# Substitutions in a minibinder against a heavy-metal-associated domain

The target was a heavy-metal-associated domain-containing protein from Pseudomonadota.

Target sequence: MNQTFTVTGMTCGHCEAAIRRALAQLDPAAQVQIDRSQNRVDVAGSQQPREALAAAIRDEGYEVNP

Starting binder: SNTAGWSEEQIALAAKAAAKAELERVYGSEAAAARRDFSHFLVSLLEEGVSFRDATEERALRFFREHGVEGAEEFARVVLRIIREVVQ

Predicted complex (target, then binder):
């Protein structure tokens, strides 16, 4: 299952690492692809509900569309 | 706190959890930006192999200045206070 999030505020080189680490802490099986130019985070291979994945990204300080 | 034997990854997770409420209290509407800057500093320590127990206010200040963080002196003090409470 692949979930796509629109994530704004990804403005520096450390932001991808921070988001990857946050999602890995929530679900180590998650496969994460990040495209800062498109404000896009794709998460595959996770059984976590969408709300939990979005909350993990928001807790890092980013805006995530509902 | 009793974080003896914790991995640096576990300490980072606890530090981020502790930071959420404290940064909201101190920075209000700027808390989201503060959480991003906090997390970026933690990532820098993990990538450079610096233990959170060895982190210093001077290192945090240098990091935040290099990254254009406003109020870097006060923020470095806040950040190190949070980290030290977790690792004590």
């Amino acid at each position: 299952m692949n979930q796509t999030f629109t994530v704004t505020g990804m403005t520096c080189g450390h932001c991808e690492a921070a988001i990857r680490r946050a999602l890995a802490q929530l679900d180590p099986a998650a496969q994460v692809q990040i495209d800062r130019s498109q404000n896009r985070v794709d998460v595959a291979g996770s059984q976590q509900p969408r709300e939990a994945l979005a909350a993990a990204i928001r807790d890092e300080g980013y805006e995530v569309n509902p | 706190s009793n974080t003896a034997g914790w991995s640096e990854e576990q300490i980072a997770l606890a530090a981020k959890a502790a930071a959420k409420a404290e940064l909201e209290r101190v920075y209000g509407s700027e808390a989201a930006a503060a959480r991003r800057d906090f997390s970026h500093f933690l990532v820098s320590l993990l990538e450079e192999g610096v233990s959170f127990r060895d982190a210093t206010e001077e290192r945090a200040l240098r990091f935040f200045r290099e990254h254009g963080v406003e109020g870097a002196e006060e923020f470095a003090r806040v950040v190190l206070r949070i980290i030290r409470e977790v690792v004590q």

All structures and binding effects described here were predicted by computation, not measured in experiments.

## A4->E + S39->R

The starting binder served as the first template. Its loop residue A4 made no lasting target contact, while S39 in helix 2 hydrogen-bonded to target E60. The double mutant was predicted to bind worse and was dropped. It could not be placed reliably on the target. Arginine may have been too bulky for the serine's site, but neither substitution was tested alone.

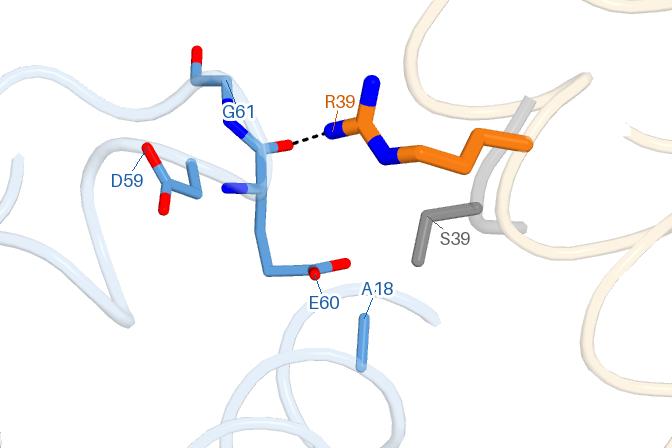
S39->R near target A18, D59, E60 and G61, with the old side chain gray, the new one orange and target residues blue. Only one of the repeated predictions is pictured each time, with dashes for its possible hydrogen bonds; the discussion ignores those that don't recur across predictions.

## A21->E

Binder A21, in helix 1, had no persistent contact with the target. Glutamate was expected to leave affinity about the same, and the template was kept. The new side chain also found no partner, which probably explained its lack of effect.

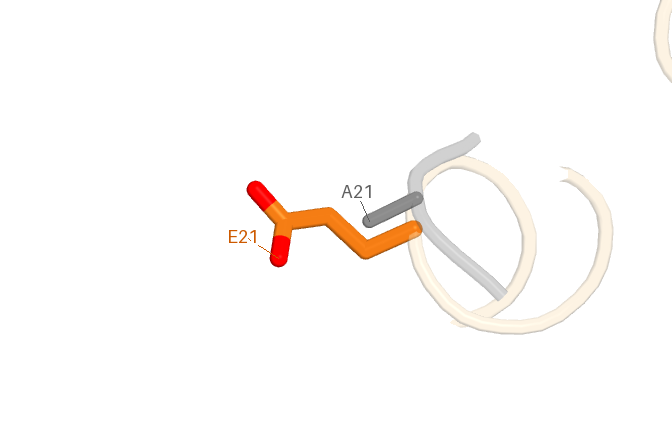
A21->E, with no target residue near enough to draw.

## H40->A

In helix 2, H40 lay against target C12 and H14 and hydrogen-bonded to Y62. The alanine mutant was predicted to bind better and became the template. A40 only grazed H14, and binder R35 lost its hydrogen bond to the target's D59 backbone. These losses did not explain the gain, though a smaller side chain may have relieved crowding.

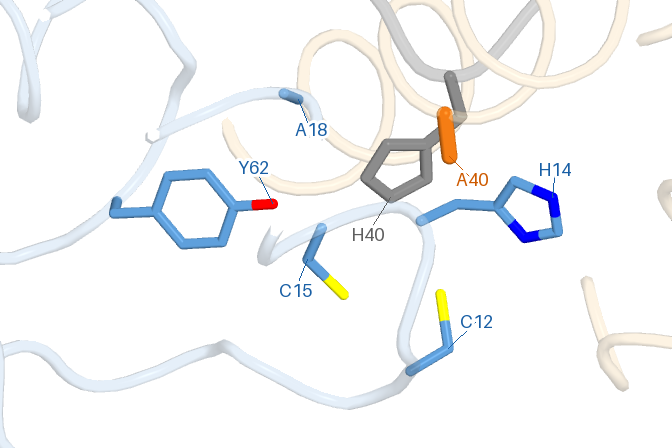
H40->A near target C12, H14, C15, A18 and Y62.

## K20->I

K20, in helix 1, formed a salt bridge with target D59. Isoleucine was expected to reduce affinity sharply and was rejected. No reliable complex emerged, plausibly because a hydrophobic side chain could not pair with the aspartate's charge.

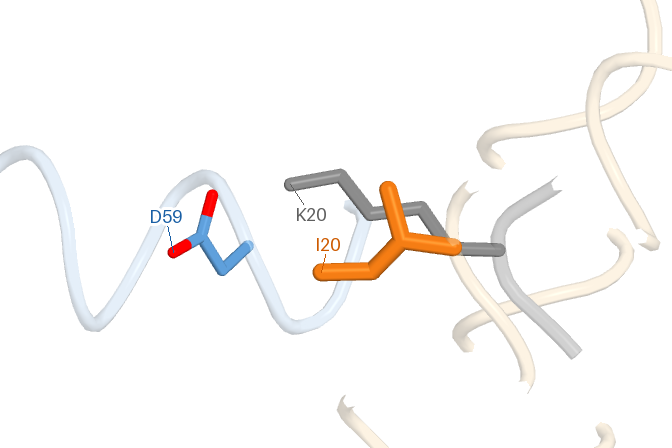
K20->I beside target D59.

## R36->K

From helix 2, R36 rested against target G9, G61 and Y62 and hydrogen-bonded to the G61 backbone. With lysine, the design was predicted to bind worse, so arginine stayed. The mutant's placement was uncertain. Since lysine kept the charge, arginine's flat, hydrogen-bonding guanidinium group seemed to matter.

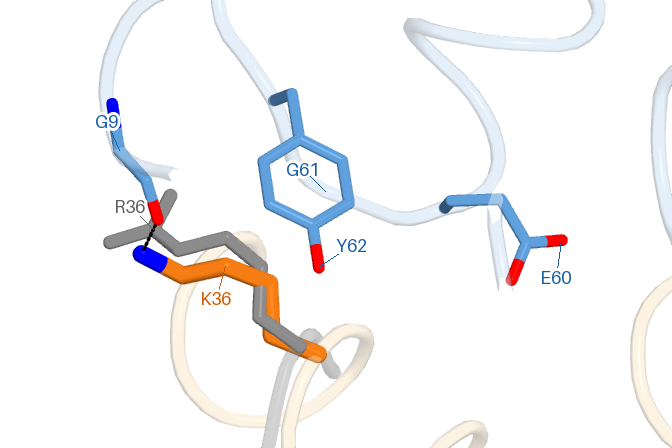
R36->K near target G9, E60, G61 and Y62.

## L13->R

L13, in helix 1, lightly brushed target Q25. The arginine mutant was predicted to bind about equally well and was not adopted. R13 made fuller contact with Q25, and binder R35 regained its bond to the D59 backbone, without evident net benefit.

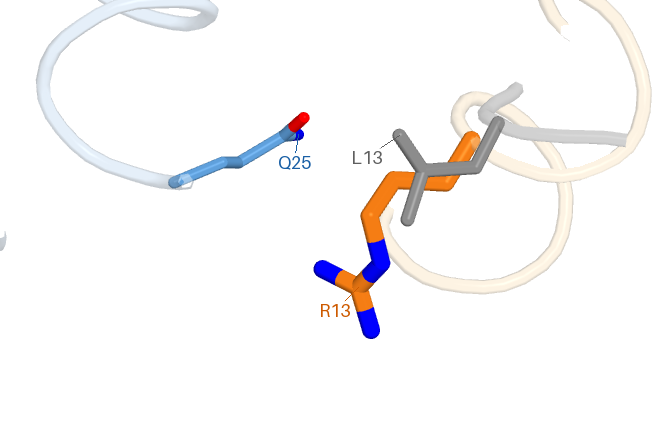
L13->R beside target Q25.

## A12->E

A12, also in helix 1, had no stable partner on the target. Glutamate here was expected to enhance affinity greatly, and it joined A40 in the template.

E12 lay along target R21, formed a salt bridge with it and hydrogen-bonded to Q25. Further hydrogen bonds linked binder K16 to Q25, R35 to the D59 backbone, and the R36 backbone to that of E60, although binder E9 lost its salt bridge with R21. Glutamate's reach and negative charge probably anchored helix 1 where alanine could not.

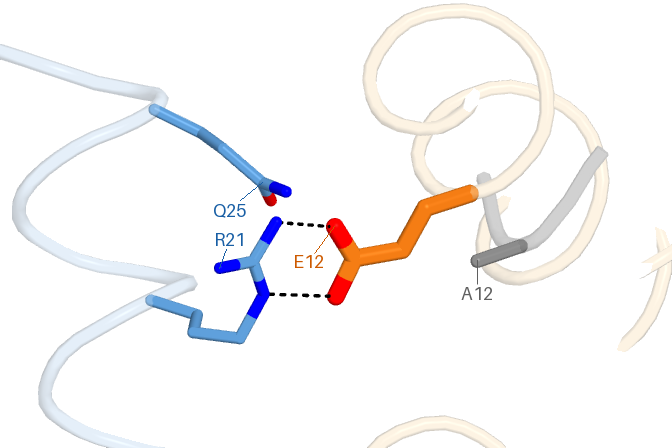
A12->E near target R21 and Q25.

## K16->N + S44->Q

K16, in helix 1, hydrogen-bonded to target Q25 and lay against E60 in a salt bridge. S44, in helix 2, just reached target H14. This mutant was predicted to bind far worse and was discarded. Its binding geometry was unresolved. Short, neutral asparagine would give up the salt bridge, a plausible cause, although S44->Q may have contributed.

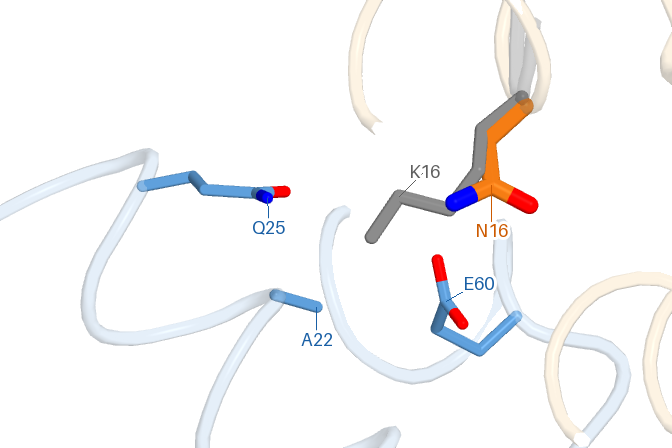
K16->N near target A22, Q25 and E60, with the mutant overlaid on the template's pose.

## E12->A + R35->K

E12 engaged target R21 and Q25, while R35 in helix 2 touched G61 and hydrogen-bonded to the backbones of R58 and D59. Together the substitutions were expected to reduce affinity greatly, leaving the template unchanged.

A12 made no lasting contact, and K35 kept only the contact with G61. Binder K16 lost its bond to Q25, while E9 recovered its salt bridge with R21. Undoing the earlier gain at position 12 probably accounted for much of the loss, and lysine's share could not be separated.

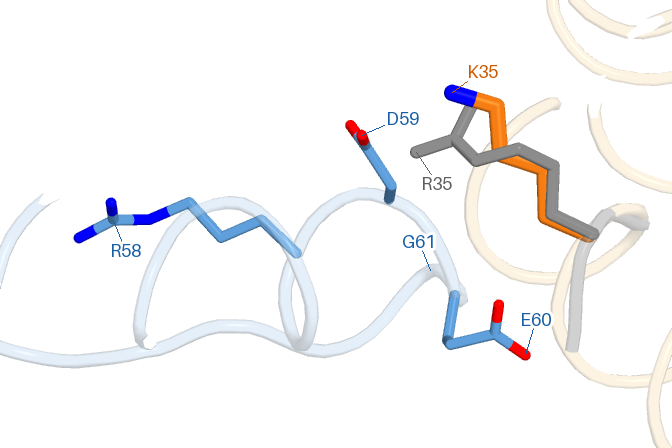
R35->K near target R58, D59, E60 and G61.

## K16->N + F63->S

Here the replacement of K16, the partner of target Q25 and E60, accompanied that of F63, which leaned on target H14 from helix 3. The pair was predicted to bind much worse and was set aside. No dependable complex was obtained. Losing the lysine's charge, the aromatic contact or both could have been responsible.

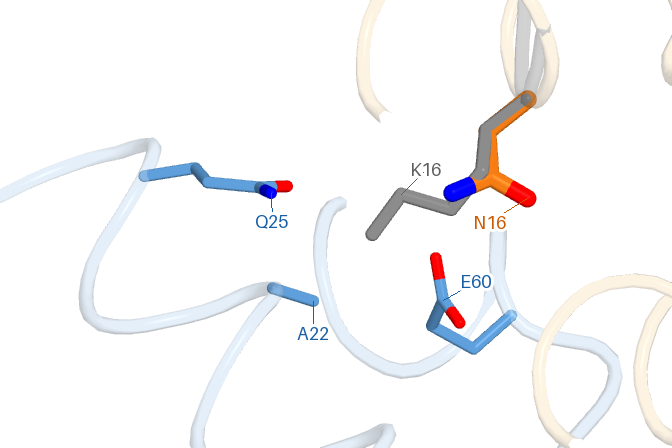
K16->N superimposed on the template's pose, near target A22, Q25 and E60.

## K16->G + V43->I

K16 linked target Q25 and E60, and V43 in helix 2 nestled against target H14, A17 and A18. Changing both was expected to reduce affinity severely, so the template stood. The mutant had no trustworthy placement. Glycine removed a charged side chain and may have loosened helix 1, while isoleucine may have crowded its site, but their effects were not isolated.

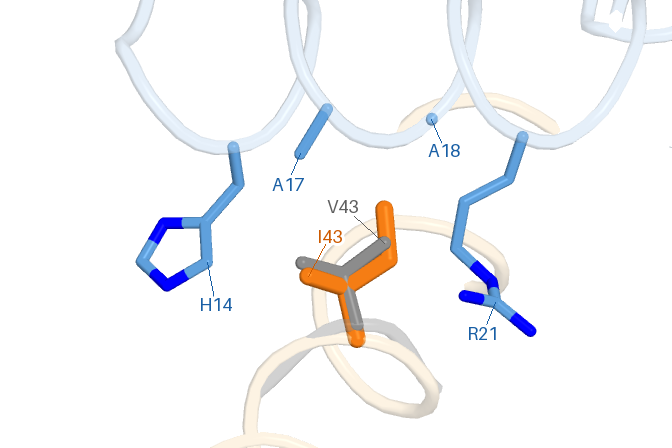
V43->I near target H14, A17, A18 and R21, with the mutant laid onto the template's pose.

## F63->H

This time F63, in contact with target H14, was changed alone. The histidine mutant was predicted to bind much like the template, which was retained. H63 only skimmed H14, suggesting that close packing there was not essential.

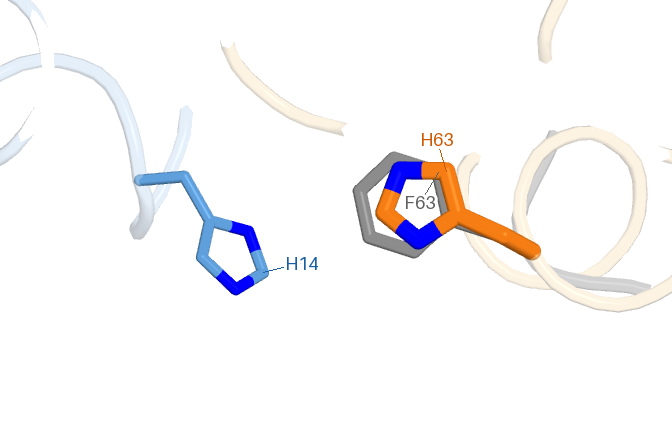
F63->H beside target H14.

## R35->H

R35 hydrogen-bonded to the target backbone at R58 and D59 and touched G61. Histidine was expected to reduce affinity and was not kept. H35 settled against E60 instead, and the backbone bond between binder R36 and target E60 disappeared. Histidine was probably too short to reach arginine's partners.

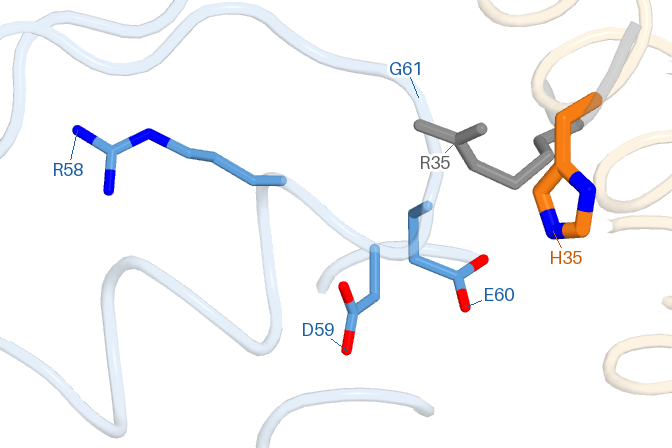
R35->H near target R58, D59, E60 and G61.

## V43->N

V43 sat against target H14, A17 and A18. The asparagine mutant was predicted to bind far worse, and valine remained. New contacts could not be assigned with confidence, but burying a polar amide against alanine methyl groups was probably costly.

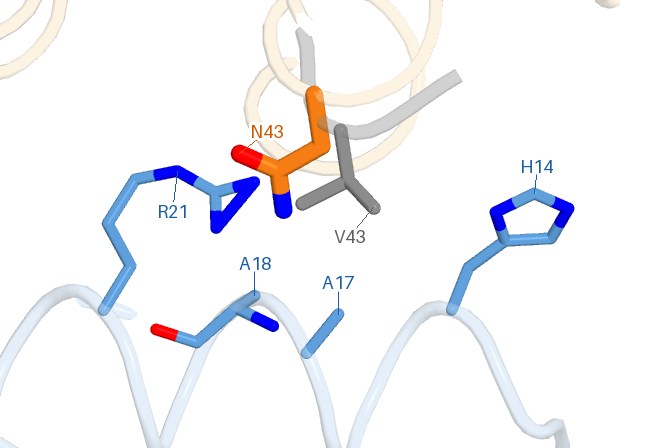
V43->N near target H14, A17, A18 and R21.

## E9->D + L13->V

In helix 1, E9 now made only glancing contact with target R21, and L13 rested on Q25. Shortening both side chains was expected to enhance affinity, and this mutant became the template. D9 formed a salt bridge with R21, while V13 preserved the contact with Q25. The added charge pairing was a plausible reason, although neither substitution was tested separately.

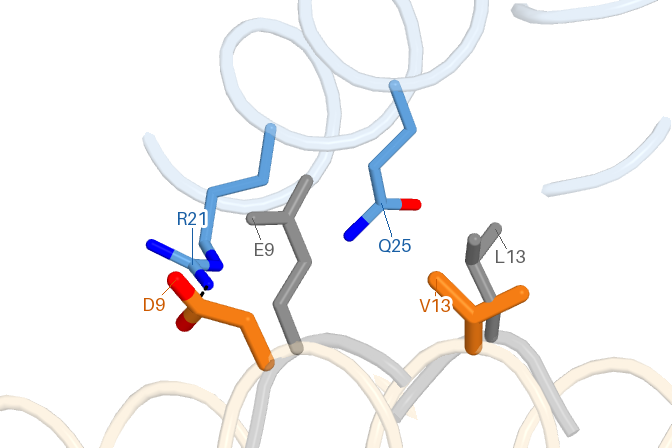
E9->D + L13->V near target R21 and Q25.

## V43->S

Serine was next tried in place of V43, the neighbor of target H14, A17 and A18. The mutant was predicted to bind much worse and was dropped. S43 made only faint contact with those residues and R21. Binder E47 gained a hydrogen bond to H14, but K16 lost its bond to Q25 and R35 its bond to the R58 backbone. As with asparagine, a polar group seemed a poor replacement for valine's hydrophobic packing.

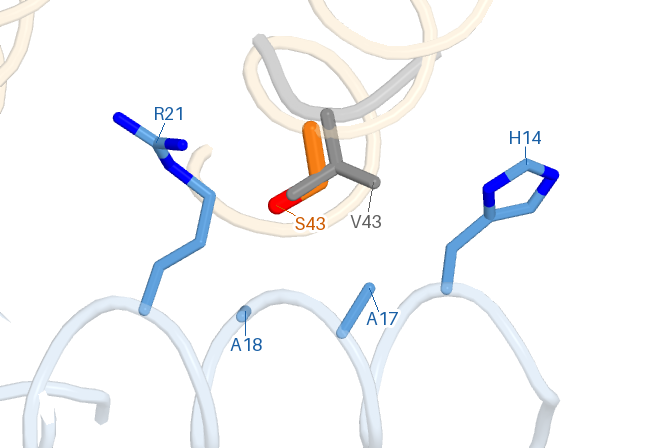
V43->S near target H14, A17, A18 and R21.

## V13->E

V13 lay against target Q25. Glutamate in its place was expected to reduce affinity, so valine was kept. E13 still touched Q25, leaving the loss unexplained by contacts. Another acid close to binder D9 and E12 may have caused repulsion that leucine, valine and arginine avoided.

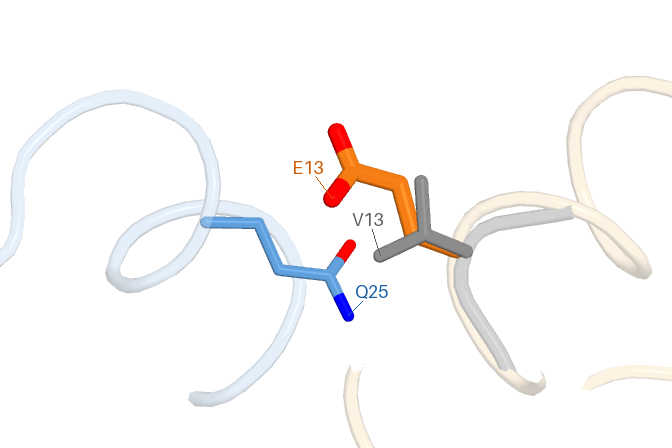
V13->E beside target Q25.

## R36->F

R36 lay across target G61 and Y62, hydrogen-bonded to the G61 backbone and made a backbone-to-backbone bond with E60. The phenylalanine mutant was predicted to bind far worse and was rejected. It yielded no reliable arrangement with the target. Taken with the lysine result, this suggested that neither a flat group nor a positive charge alone could replace arginine.

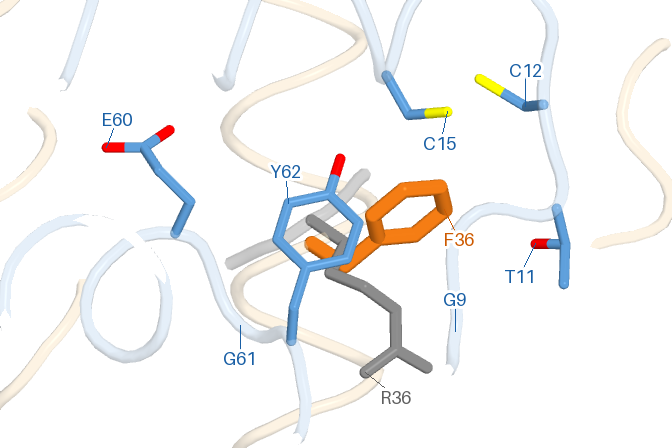
R36->F near target G9, T11, C12, C15, E60, G61 and Y62.

## The resulting design: E9->D + A12->E + L13->V + H40->A

The best design carried these four substitutions. It was predicted to bind far better than the starting binder, with a confidently modelled interface.

Final binder: SNTAGWSEDQIEVAAKAAAKAELERVYGSEAAAARRDFSAFLVSLLEEGVSFRDATEERALRFFREHGVEGAEEFARVVLRIIREVVQ

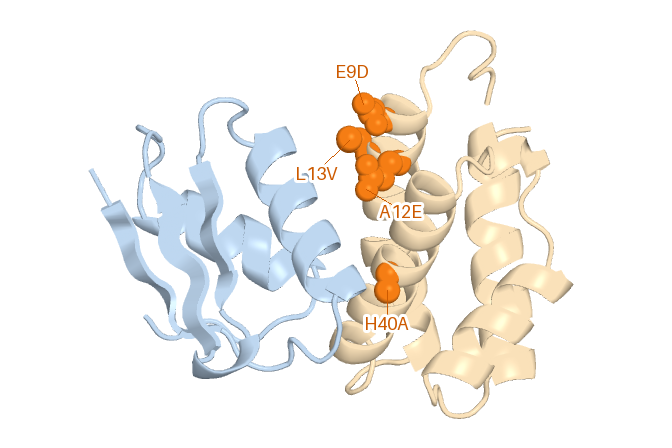
The final complex, with the target pale blue, the binder pale orange and the side chains that differ from the start as orange spheres.

## What the predictions favored

Along helix 1, the predictions favored complementary charges. Glutamate at position 12, reaching target R21 and Q25, gave the clearest gain. Aspartate at 9 also paired with R21 and was favored in combination with valine at 13. Lysines at 16 and 20 met target E60 and D59, though the evidence for K16 came only from double mutants.

Along helix 2, they favored arginines at 35 and 36 to hydrogen-bond with the target backbone between R58 and G61, a small alanine at 40, and a compact, hydrophobic valine at 43 against target H14, A17 and A18. Binder A32, S39 and L46 also contacted the target but were never varied alone. In helix 3, position 63 tolerated either phenylalanine or histidine.

The predictions argued against polar residues at 43, glutamate at 13, removing the charges at 12, 16 or 20, and replacing either R35 or R36. At position 36, even lysine was expected to reduce affinity.